# Shaping a nanobody against a bacterial DUF4397 protein

The site on this bacterial DUF4397 domain-containing protein poses a mixed chemical problem. Its loops and strands present small nonpolar side chains, exposed backbone and a few acidic groups, so a binder has to cover greasy surface without stranding polar atoms away from water.

Target sequence: MKKWMKIMMLAVLPAMVLTSCDDDDDDMTVIENANVLVVHASPDAPGVDLLVDDEKVNSAALTYPNNTGYLEVPAGRRNIKVNAAGTNTSVINANLDLERNMNYSVFAINTLSNIEPLVLMDDLSAPASGNAHVRFVHLSPDAPAVDIAVTGGPVLFSSSEFKDATPFTPVPTGSYDLEVRLAGTETVVLAVPNVQLASGRIYTVFARGFVSPPADNTNSLGAEIITNR

Starting nanobody (VHH): QVQLQESGGGLVQPGGSLRLSCAASGFSISEYFMSWVRQAPGEGREWVSYILPDDGSTYYARSVKGRFTIARDNVKNTLYLLMDSLKSDDTAVYYCARLDPLPGRSGVEVHWGQGTQVTVSS

Folding the sequences together gives this model.
Amino acid sequence: MKKWMKIMMLAVLPAMVLTSCDDDDDDMTVIENANVLVVHASPDAPGVDLLVDDEKVNSAALTYPNNTGYLEVPAGRRNIKVNAAGTNTSVINANLDLERNMNYSVFAINTLSNIEPLVLMDDLSAPASGNAHVRFVHLSPDAPAVDIAVTGGPVLFSSSEFKDATPFTPVPTGSYDLEVRLAGTETVVLAVPNVQLASGRIYTVFARGFVSPPADNTNSLGAEIITNR
Amino acid sequence: QVQLQESGGGLVQPGGSLRLSCAASGFSISEYFMSWVRQAPGEGREWVSYILPDDGSTYYARSVKGRFTIARDNVKNTLYLLMDSLKSDDTAVYYCARLDPLPGRSGVEVHWGQGTQVTVSS
């Protein structure tokens, strides 16, 4: 009786092991992932393709000033290439260390001739009830330092230079008319009207485009709003 | 006609000093947002400093704060940039600029000078 019960218990164990030894199932181990939002913020660069370890991850070309939404990519050290769309010409080629379960924004920034990545870690912690989270990123390559303010109201973010990014900051839910001012002044250089900030949502606002666009470039100073979550 | 003419650039050793001048004509510099902007070889334009109309409040990019001083002489109608403790990274063409906000808060218009070369080399 004891010997057969041991044999029967061991037979049950092999059946469980055999069901888990499928070659495809063994290759389908839990993949540790990061989330990467890619933003085209280079105002004279062409549409681009995005490659992670030489594998294209976008379906349509990413064009200025659009973004991909968060893409799920394997964690660890990853090669990120930004190629001119439909070509093998990389305008950005960078290695990034991506932590599992972390969220990142990767901006392609500056003029095409000086194009570079700006990599931000995104804290997507839920806002407290009645608030949104908002950050500002200054991606206008030829603009001076700016303040971001509520029209007729307070300065939300001060003294942002090109490539600066603020932390995500709680802002009460509501409809806002925002304005970009020359830093330390009341001089408004761009109005950003009718910004809707919903409770529990997380936003990135970025300045982009040229103060003085080169010939035949129409991408003048403006703002974009991304809903991060 | 708005005209801006820079001068005072040149070759200087690291740690040296220069004074740039911008002679303005066609307007009074005390009434406008005046600035210095630089462009290093193969790079985009970088705002260096600006001075506000009227009260003359000044602002500096972090890269130059504490080393550069913007000033104006309203009698001579001339803008200055006093550059101290110069570094190789300060090598650029320096432009004087007047910045005008466009109507309807739709952006800005910039009136550029011709530029003056500053080279910091050991």
């Amino acid at each position: 009786m004891k010997k057969w019960m041991k044999i029967m218990m061991l037979a049950v164990l092999p059946a469980m092991v055999l069901t888990s030894c499928d070659d495809d199932d063994d290759d389908m181990t839990v993949i540790e992932n990061a989330n990467v939002l890619v933003v085209h913020a280079s105002p004279d660069a062409p549409g681009v393709d995005l490659l992670v370890d030489d594998e294209k991850v976008n379906s349509a070309a990413l064009t200025y000033p659009n973004n991909t939404g968060y893409l799920e990519v394997p964690a660890g050290r990853r090669n990120i290439k930004v190629n001119a769309a439909g070509t093998n010409t990389s305008v950005i080629n960078a290695n990034l260390d991506l932590e599992r379960n972390m969220n990142y924004s990767v901006f392609a920034i500056n003029t095409l001739s000086n194009i570079e990545p700006l990599v931000l870690m995104d804290d997507l912690s839920a806002p407290a009830s009645g608030n949104a989270h908002v950050r500002f990123v200054h991606l206008s390559p030829d603009a001076p330092a700016v303040d971001i303010a509520v029209t007729g109201g307070p300065v939300l973010f001060s003294s942002s230079e090109f490539k600066d990014a603020t932390p995500f900051t709680p802002v009460p839910t509501g409809s806002y008319d925002l304005e970009v001012r020359l830093a330390g002044t009341e001089t408004v250089v761009l109005a950003v009207p009718n910004v809707q900030l919903a409770s529990g949502r997380i936003y990135t606002v970025f300045a982009r485009g040229f103060v003085s666009p080169p010939a035949d470039n129409t991408n003048s100073l403006g703002a974009e709003i991304i809903t991060n979550r | 006609q708005v005209q801006l003419q820079e001068s005072g650039g040149g070759l200087v050793q690291p740690g040296g000093s220069l004074r740039l001048s911008c002679a303005a004509s066609g307007f009074s510099i005390s009434e406008y947002f005046m600035s210095w902007v630089r462009q290093a070889p193969g790079e985009g334009r970088e705002w260096v400093s600006y001075i506000l109309p009227d009260d003359g409040s000044t602002y500096y990019a972090r890269s130059v704060k504490g080393r550069f001083t913007i000033a104006r002489d309203n009698v001579k109608n001339t803008l200055y940039l006093l550059m101290d403790s110069l570094k190789s990274d300060d090598t650029a063409v320096y432009y004087c600029a007047r910045l005008d906000p466009l109507p309807g808060r739709s952006g800005v218009e910039v009136h550029w000078g011709q530029g003056t070369q500053v080279t910091v080399s050991s």

All structures and outcomes here are computed predictions, with no experimental confirmation. Residues are numbered sequentially along each chain, not by an antibody scheme.

In the starting model, the nanobody's CDR1 and CDR2 loops sit around target residues Leu182 to Thr185, while CDR3 runs beside the target strand containing Val189 and Ala191. Each mutant is built on and compared with the current lead, the best design so far.

## 1. V108L

The modelled interface improves with V108L. In CDR3, Val108 rests against the target's Val189 and Val211; leucine keeps both and also reaches target Pro144, while binder Phe33 gains contact with target Thr185. The longer side chain probably fills this nonpolar space better. This mutant becomes the current lead.

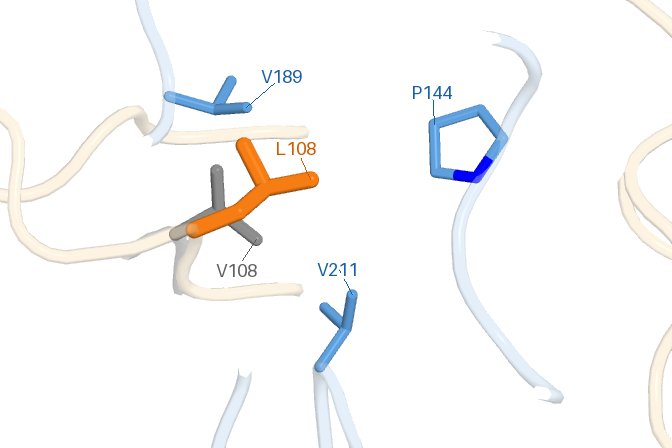
V108L, with the old side chain in gray, the new one in orange and target residues Pro144, Val189 and Val211 in blue. Only one of the repeated predictions is pictured each time, with dashes for its possible hydrogen bonds; some don't hold up in repeat predictions, and the text doesn't count them.

## 2. Y59R

Y59R is predicted to destabilize the complex. In the current lead, Tyr59 of CDR2 lies against target Ala145 and Ala183. Arginine instead touches target Gly184 and hydrogen-bonds to the backbone there and at Ala183, and binder Tyr50 meets target Pro144. In this setting, the new bonds apparently do not repay the lost ring packing.

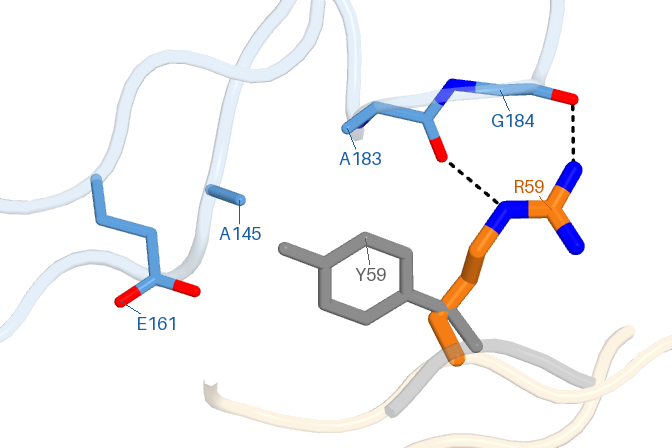
Y59R beside target Ala145, Glu161, Ala183 and Gly184.

## 3. L99R + R105K + S106R

Together, L99R + R105K + S106R are predicted to be severely damaging. In the lead's CDR3, Leu99 and Ser106 only graze the target, whereas Arg105 forms a salt bridge with target Glu179, lies along Val188 and Ala191, and pairs backbones with Ala191. The mutant cannot be placed reliably, so its contacts are unknown, and no single mutation can be blamed.

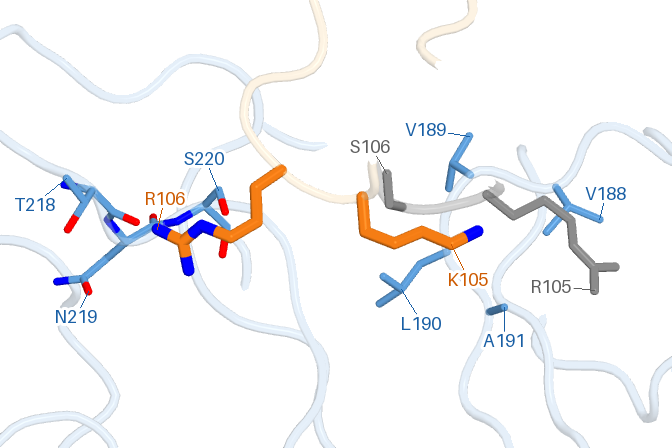
R105K and S106R, with the mutant overlaid on the earlier design's pose, near target Val188 to Ala191 and Thr218 to Ser220.

## 4. Y50R + Y59A + R105K

With Y50R + Y59A + R105K, the modelled interface deteriorates sharply. CDR2 gives up Tyr50, which hydrogen-bonds to the backbone of target Ala183, along with the packing ring of Tyr59. No trustworthy binding arrangement emerges. Losing both aromatics is a plausible cause, but their effect cannot be separated from that of the lysine in CDR3.

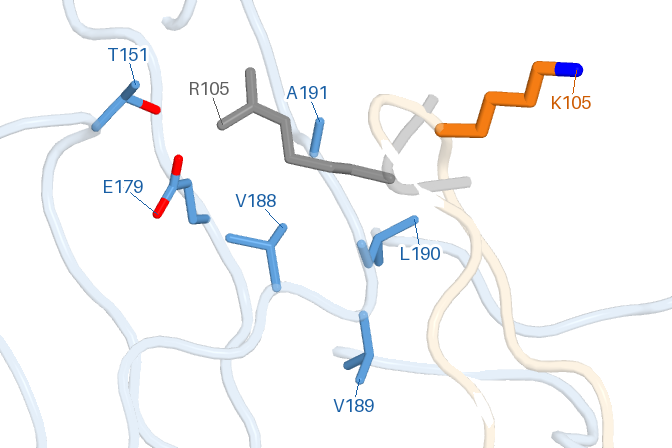
R105K near target Thr151, Glu179 and Val188 to Ala191.

## 5. F33N + Y50K

F33N + Y50K is predicted to be very harmful. In the lead, Phe33 of CDR1 covers target Leu182, Thr185 and Thr187, close to where binder Tyr50 bonds to the target backbone. Both rings give way to polar side chains, which may suit this patch poorly, though the mutant's position is too uncertain to show why.

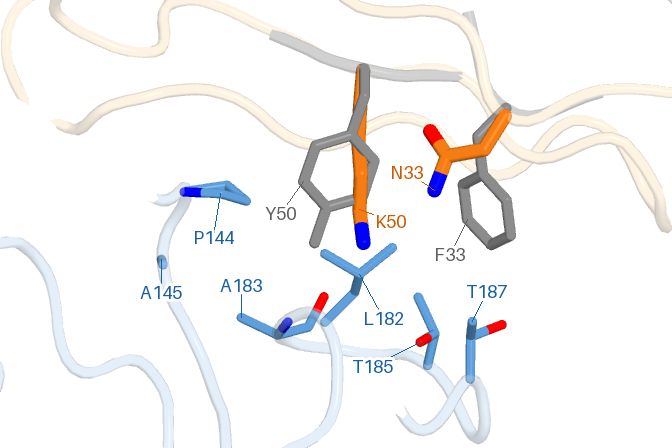
F33N and Y50K, superimposed on the earlier design's pose, near target Pro144, Leu182, Ala183, Thr185 and Thr187.

## 6. F33N

On its own, F33N is predicted to destabilize the complex greatly. Asparagine only brushes target Leu182 and no longer reaches Thr185 or Thr187, and binder Tyr59 slips off target Ala145. This mutation is thus sufficient for a large loss, probably because a small amide cannot replace a broad ring over leucine and threonine methyl groups.

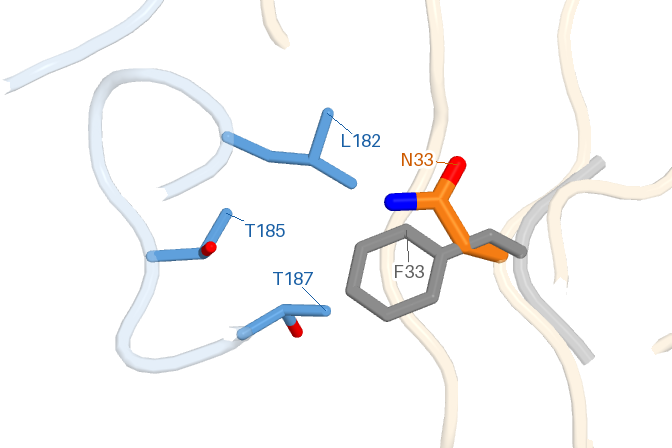
F33N facing target Leu182, Thr185 and Thr187.

## 7. Y59L

The Y59L mutation is predicted to be harmful. Leucine retains target Ala183 but not Ala145. Elsewhere, binder Tyr50 gains target Pro144, while binder Arg105 loses its packing against target Ala191. Nonpolar character alone seems insufficient to stand in for tyrosine in this lead.

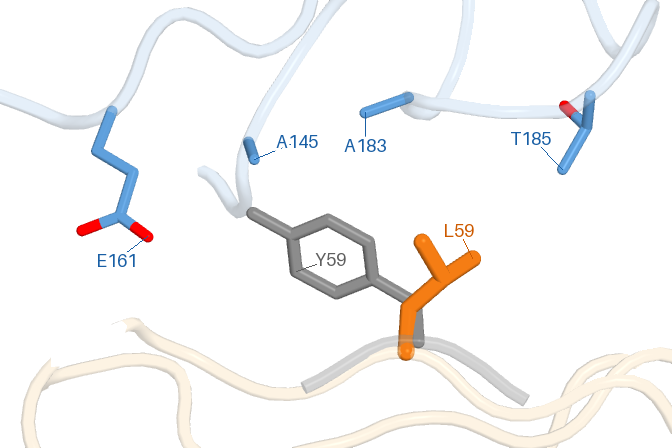
Y59L among target Ala145, Glu161, Ala183 and Thr185.

## 8. Y59S

The modelled interface deteriorates badly with Y59S. No dependable placement is found for the mutant. Serine is presumably too short to span target Ala145 and Ala183 as tyrosine does, and its larger penalty compared with leucine or arginine suggests that bulk matters here.

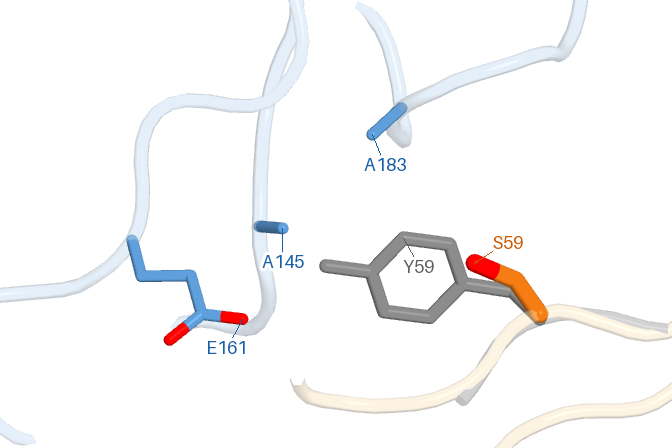
Y59S near target Ala145, Glu161 and Ala183.

## 9. Y59M

Y59M is predicted to be damaging. Like leucine, methionine holds target Ala183 and releases Ala145, and binder Arg105 again loses packing with target Ala191. New contacts from binder Glu43 to target Asn114 and from binder Tyr50 to target Leu182 evidently fail to compensate. The current lead still carries only V108L.

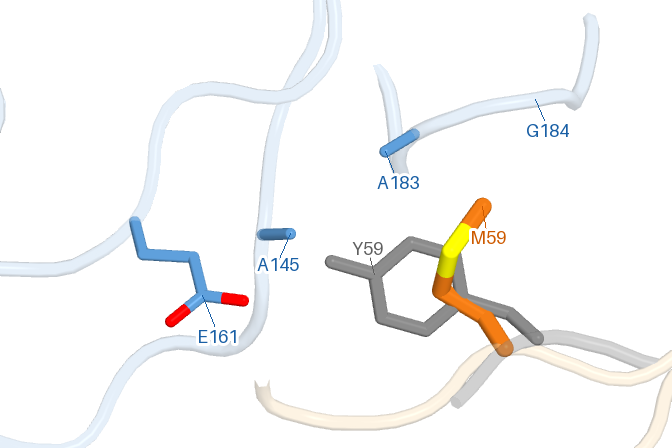
Y59M alongside target Ala145, Glu161, Ala183 and Gly184.

## 10. R105G

R105G is predicted to stabilize the complex. Glycine surrenders the salt bridge to target Glu179 and the packing against Val188 and Ala191, keeping only the backbone-to-backbone hydrogen bond with Ala191. The contacts do not explain the gain; perhaps glycine's conformational freedom lets CDR3 lie more easily along the strand. R105G joins V108L in the current lead.

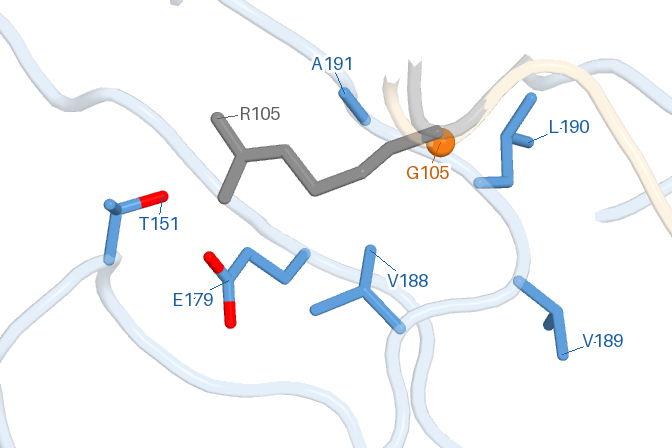
R105G opposite target Thr151, Glu179 and Val188 to Ala191.

## 11. Y59I + G105Y + S106W

The combination Y59I + G105Y + S106W is predicted to be highly damaging. Tyr105 leans on target Val188, but the backbone bond to Ala191 disappears, and binder Leu108 loses target Val189. Binder Ile59 and Trp106 make only glancing contact. Bulky rings may push CDR3 off the strand, although the CDR2 mutation could contribute as well.

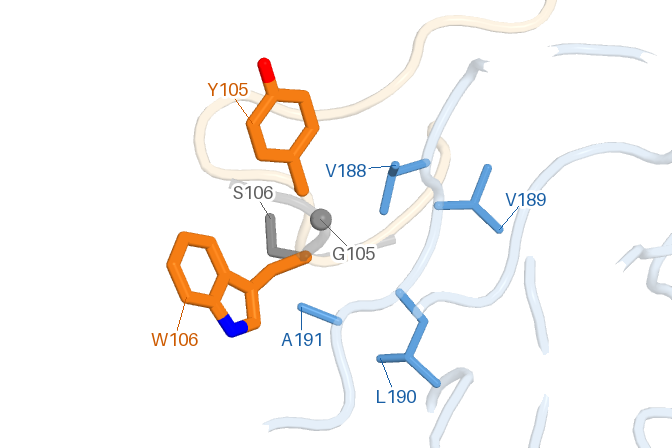
G105Y and S106W beside target Val188, Val189, Leu190 and Ala191.

## 12. Y50L

Y50L makes the modelled interface deteriorate steeply. Lacking a hydroxyl, leucine cannot reproduce the hydrogen bond to target Ala183, and it scarcely reaches Pro144. Binder Trp47 also loses its bond to the backbone of target Asp142, and binder Leu108 leaves target Pro144. Tyrosine may therefore help seat the surrounding interface.

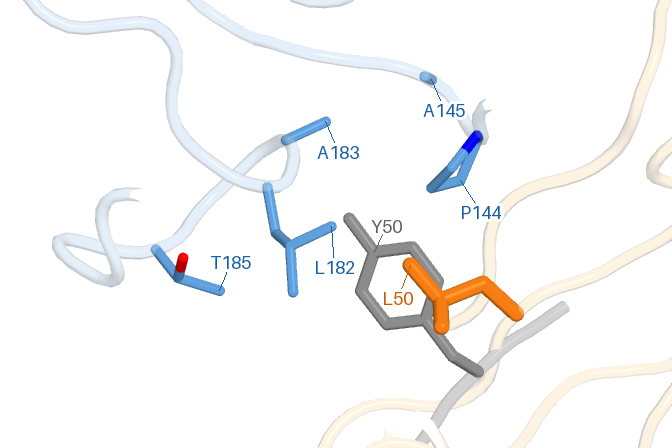
Y50L amid target Pro144, Ala145, Leu182, Ala183 and Thr185.

## 13. L52F

L52F is predicted to be tolerated, with essentially no change. Leu52 in CDR2 touches target Thr185, and phenylalanine extends that contact to Gly184. Covering more of this loop brings no evident benefit, so the current lead keeps leucine.

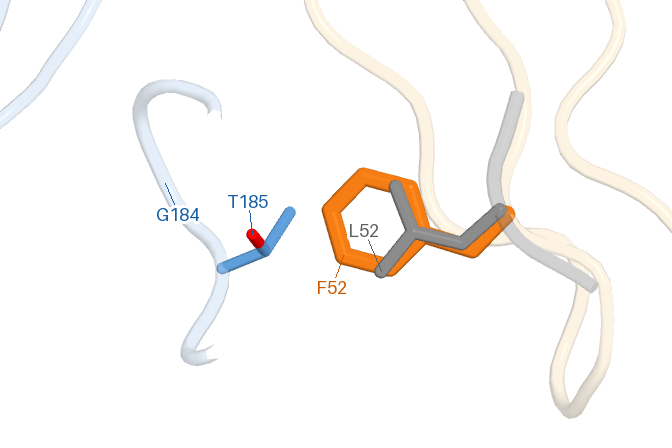
L52F next to target Gly184 and Thr185.

## 14. L52T + L102R

The pair L52T + L102R is predicted to be advantageous. Threonine makes lighter contact with target Thr185 than leucine did, and CDR3 position 102 has no persistent target partner before or after. The contacts offer no explanation, and neither mutation can take the credit alone. Both enter the current lead.

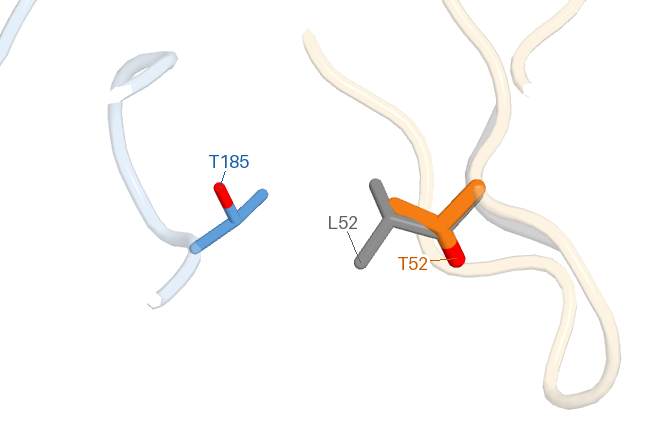
L52T next to target Thr185.

## 15. F33Y + Y59L

F33Y + Y59L is predicted to be harmless but brings no gain, and is not carried forward. Tyr33 keeps a ring on target Leu182 and Thr185, though it misses Thr187. Binder Tyr59, which in this lead touches target Ala183 and Gly184 and bonds to the latter's backbone, becomes a leucine touching only Ala183. Since Y59L alone was unfavorable earlier, either Tyr33 offsets it or the intervening mutations have reduced its cost.

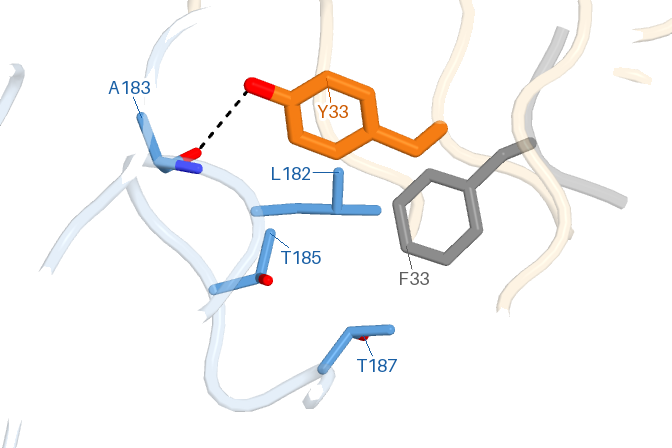
F33Y facing target Leu182, Ala183, Thr185 and Thr187.

## 16. Y59R + R102L + S106G

With Y59R + R102L + S106G, the modelled interface improves, giving a new lead. Arg59 exchanges tyrosine's contacts for a hydrogen bond to the backbone of target Ala183. In CDR3, the restored Leu102 has no lasting target contact, and Gly106 skims target Val189 as serine did. Y59R alone was unfavorable in an earlier lead, so its effect may depend on its surroundings, or the accompanying mutations may outweigh it.

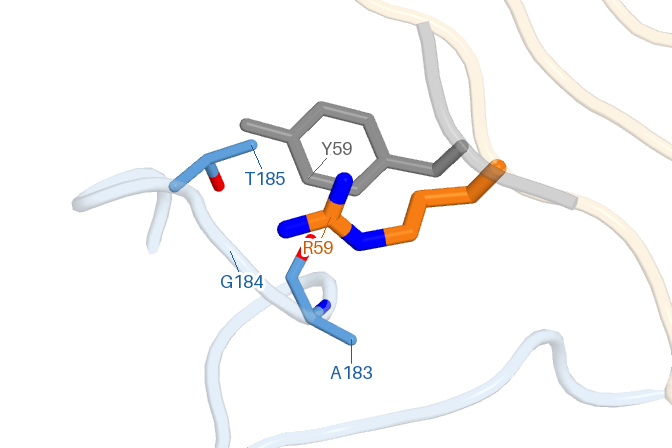
Y59R beside target Ala183, Gly184 and Thr185.

## The resulting design and what this target favors

Mutant 16 is the best design overall, differing from the start by L52T + Y59R + R105G + S106G + V108L. Its modelled interface improves greatly on the starting one and is predicted with confidence.

Final sequence: QVQLQESGGGLVQPGGSLRLSCAASGFSISEYFMSWVRQAPGEGREWVSYITPDDGSTRYARSVKGRFTIARDNVKNTLYLLMDSLKSDDTAVYYCARLDPLPGGGGLEVHWGQGTQVTVSS

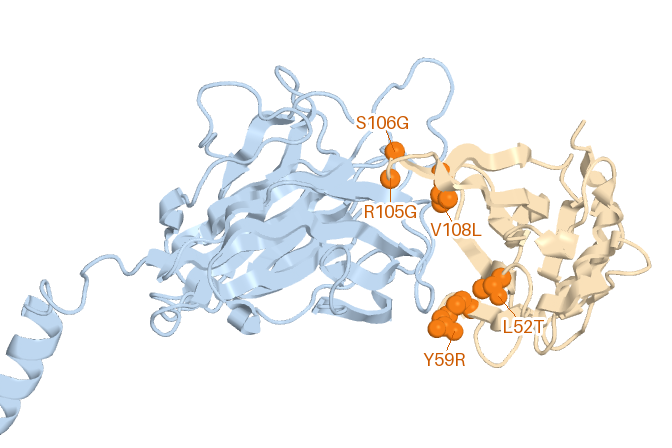
The whole final complex, with the target in pale blue, the binder in pale orange and side chains that differ from the start as orange spheres.

The predictions favor an aromatic ring at binder position 33, over target Leu182 and Thr185, and a tyrosine at 50 that bonds to the backbone of target Ala183. In CDR3, they favor Leu108 against target Val189 and Val211, with Gly105 and Gly107 pairing backbones with target Ala191 and Val189. The framework also contributes, though it was never varied: Trp47 covers target Pro144 and Ala145, Arg62 engages target Glu161 and Asp164, and Trp112 meets target Ser212.

Binder position 59 appears to want a large side chain, with the choice of tyrosine, arginine or leucine depending on the rest of the design. Position 52 seems permissive, and the salt bridge to target Glu179 is dispensable. The predictions argue against asparagine at binder position 33, leucine at 50 and serine at 59. Less certainly, since the evidence comes from combined mutations, they also discourage crowding positions 105 and 106 with large rings or adding several basic residues to the target-facing side of CDR3.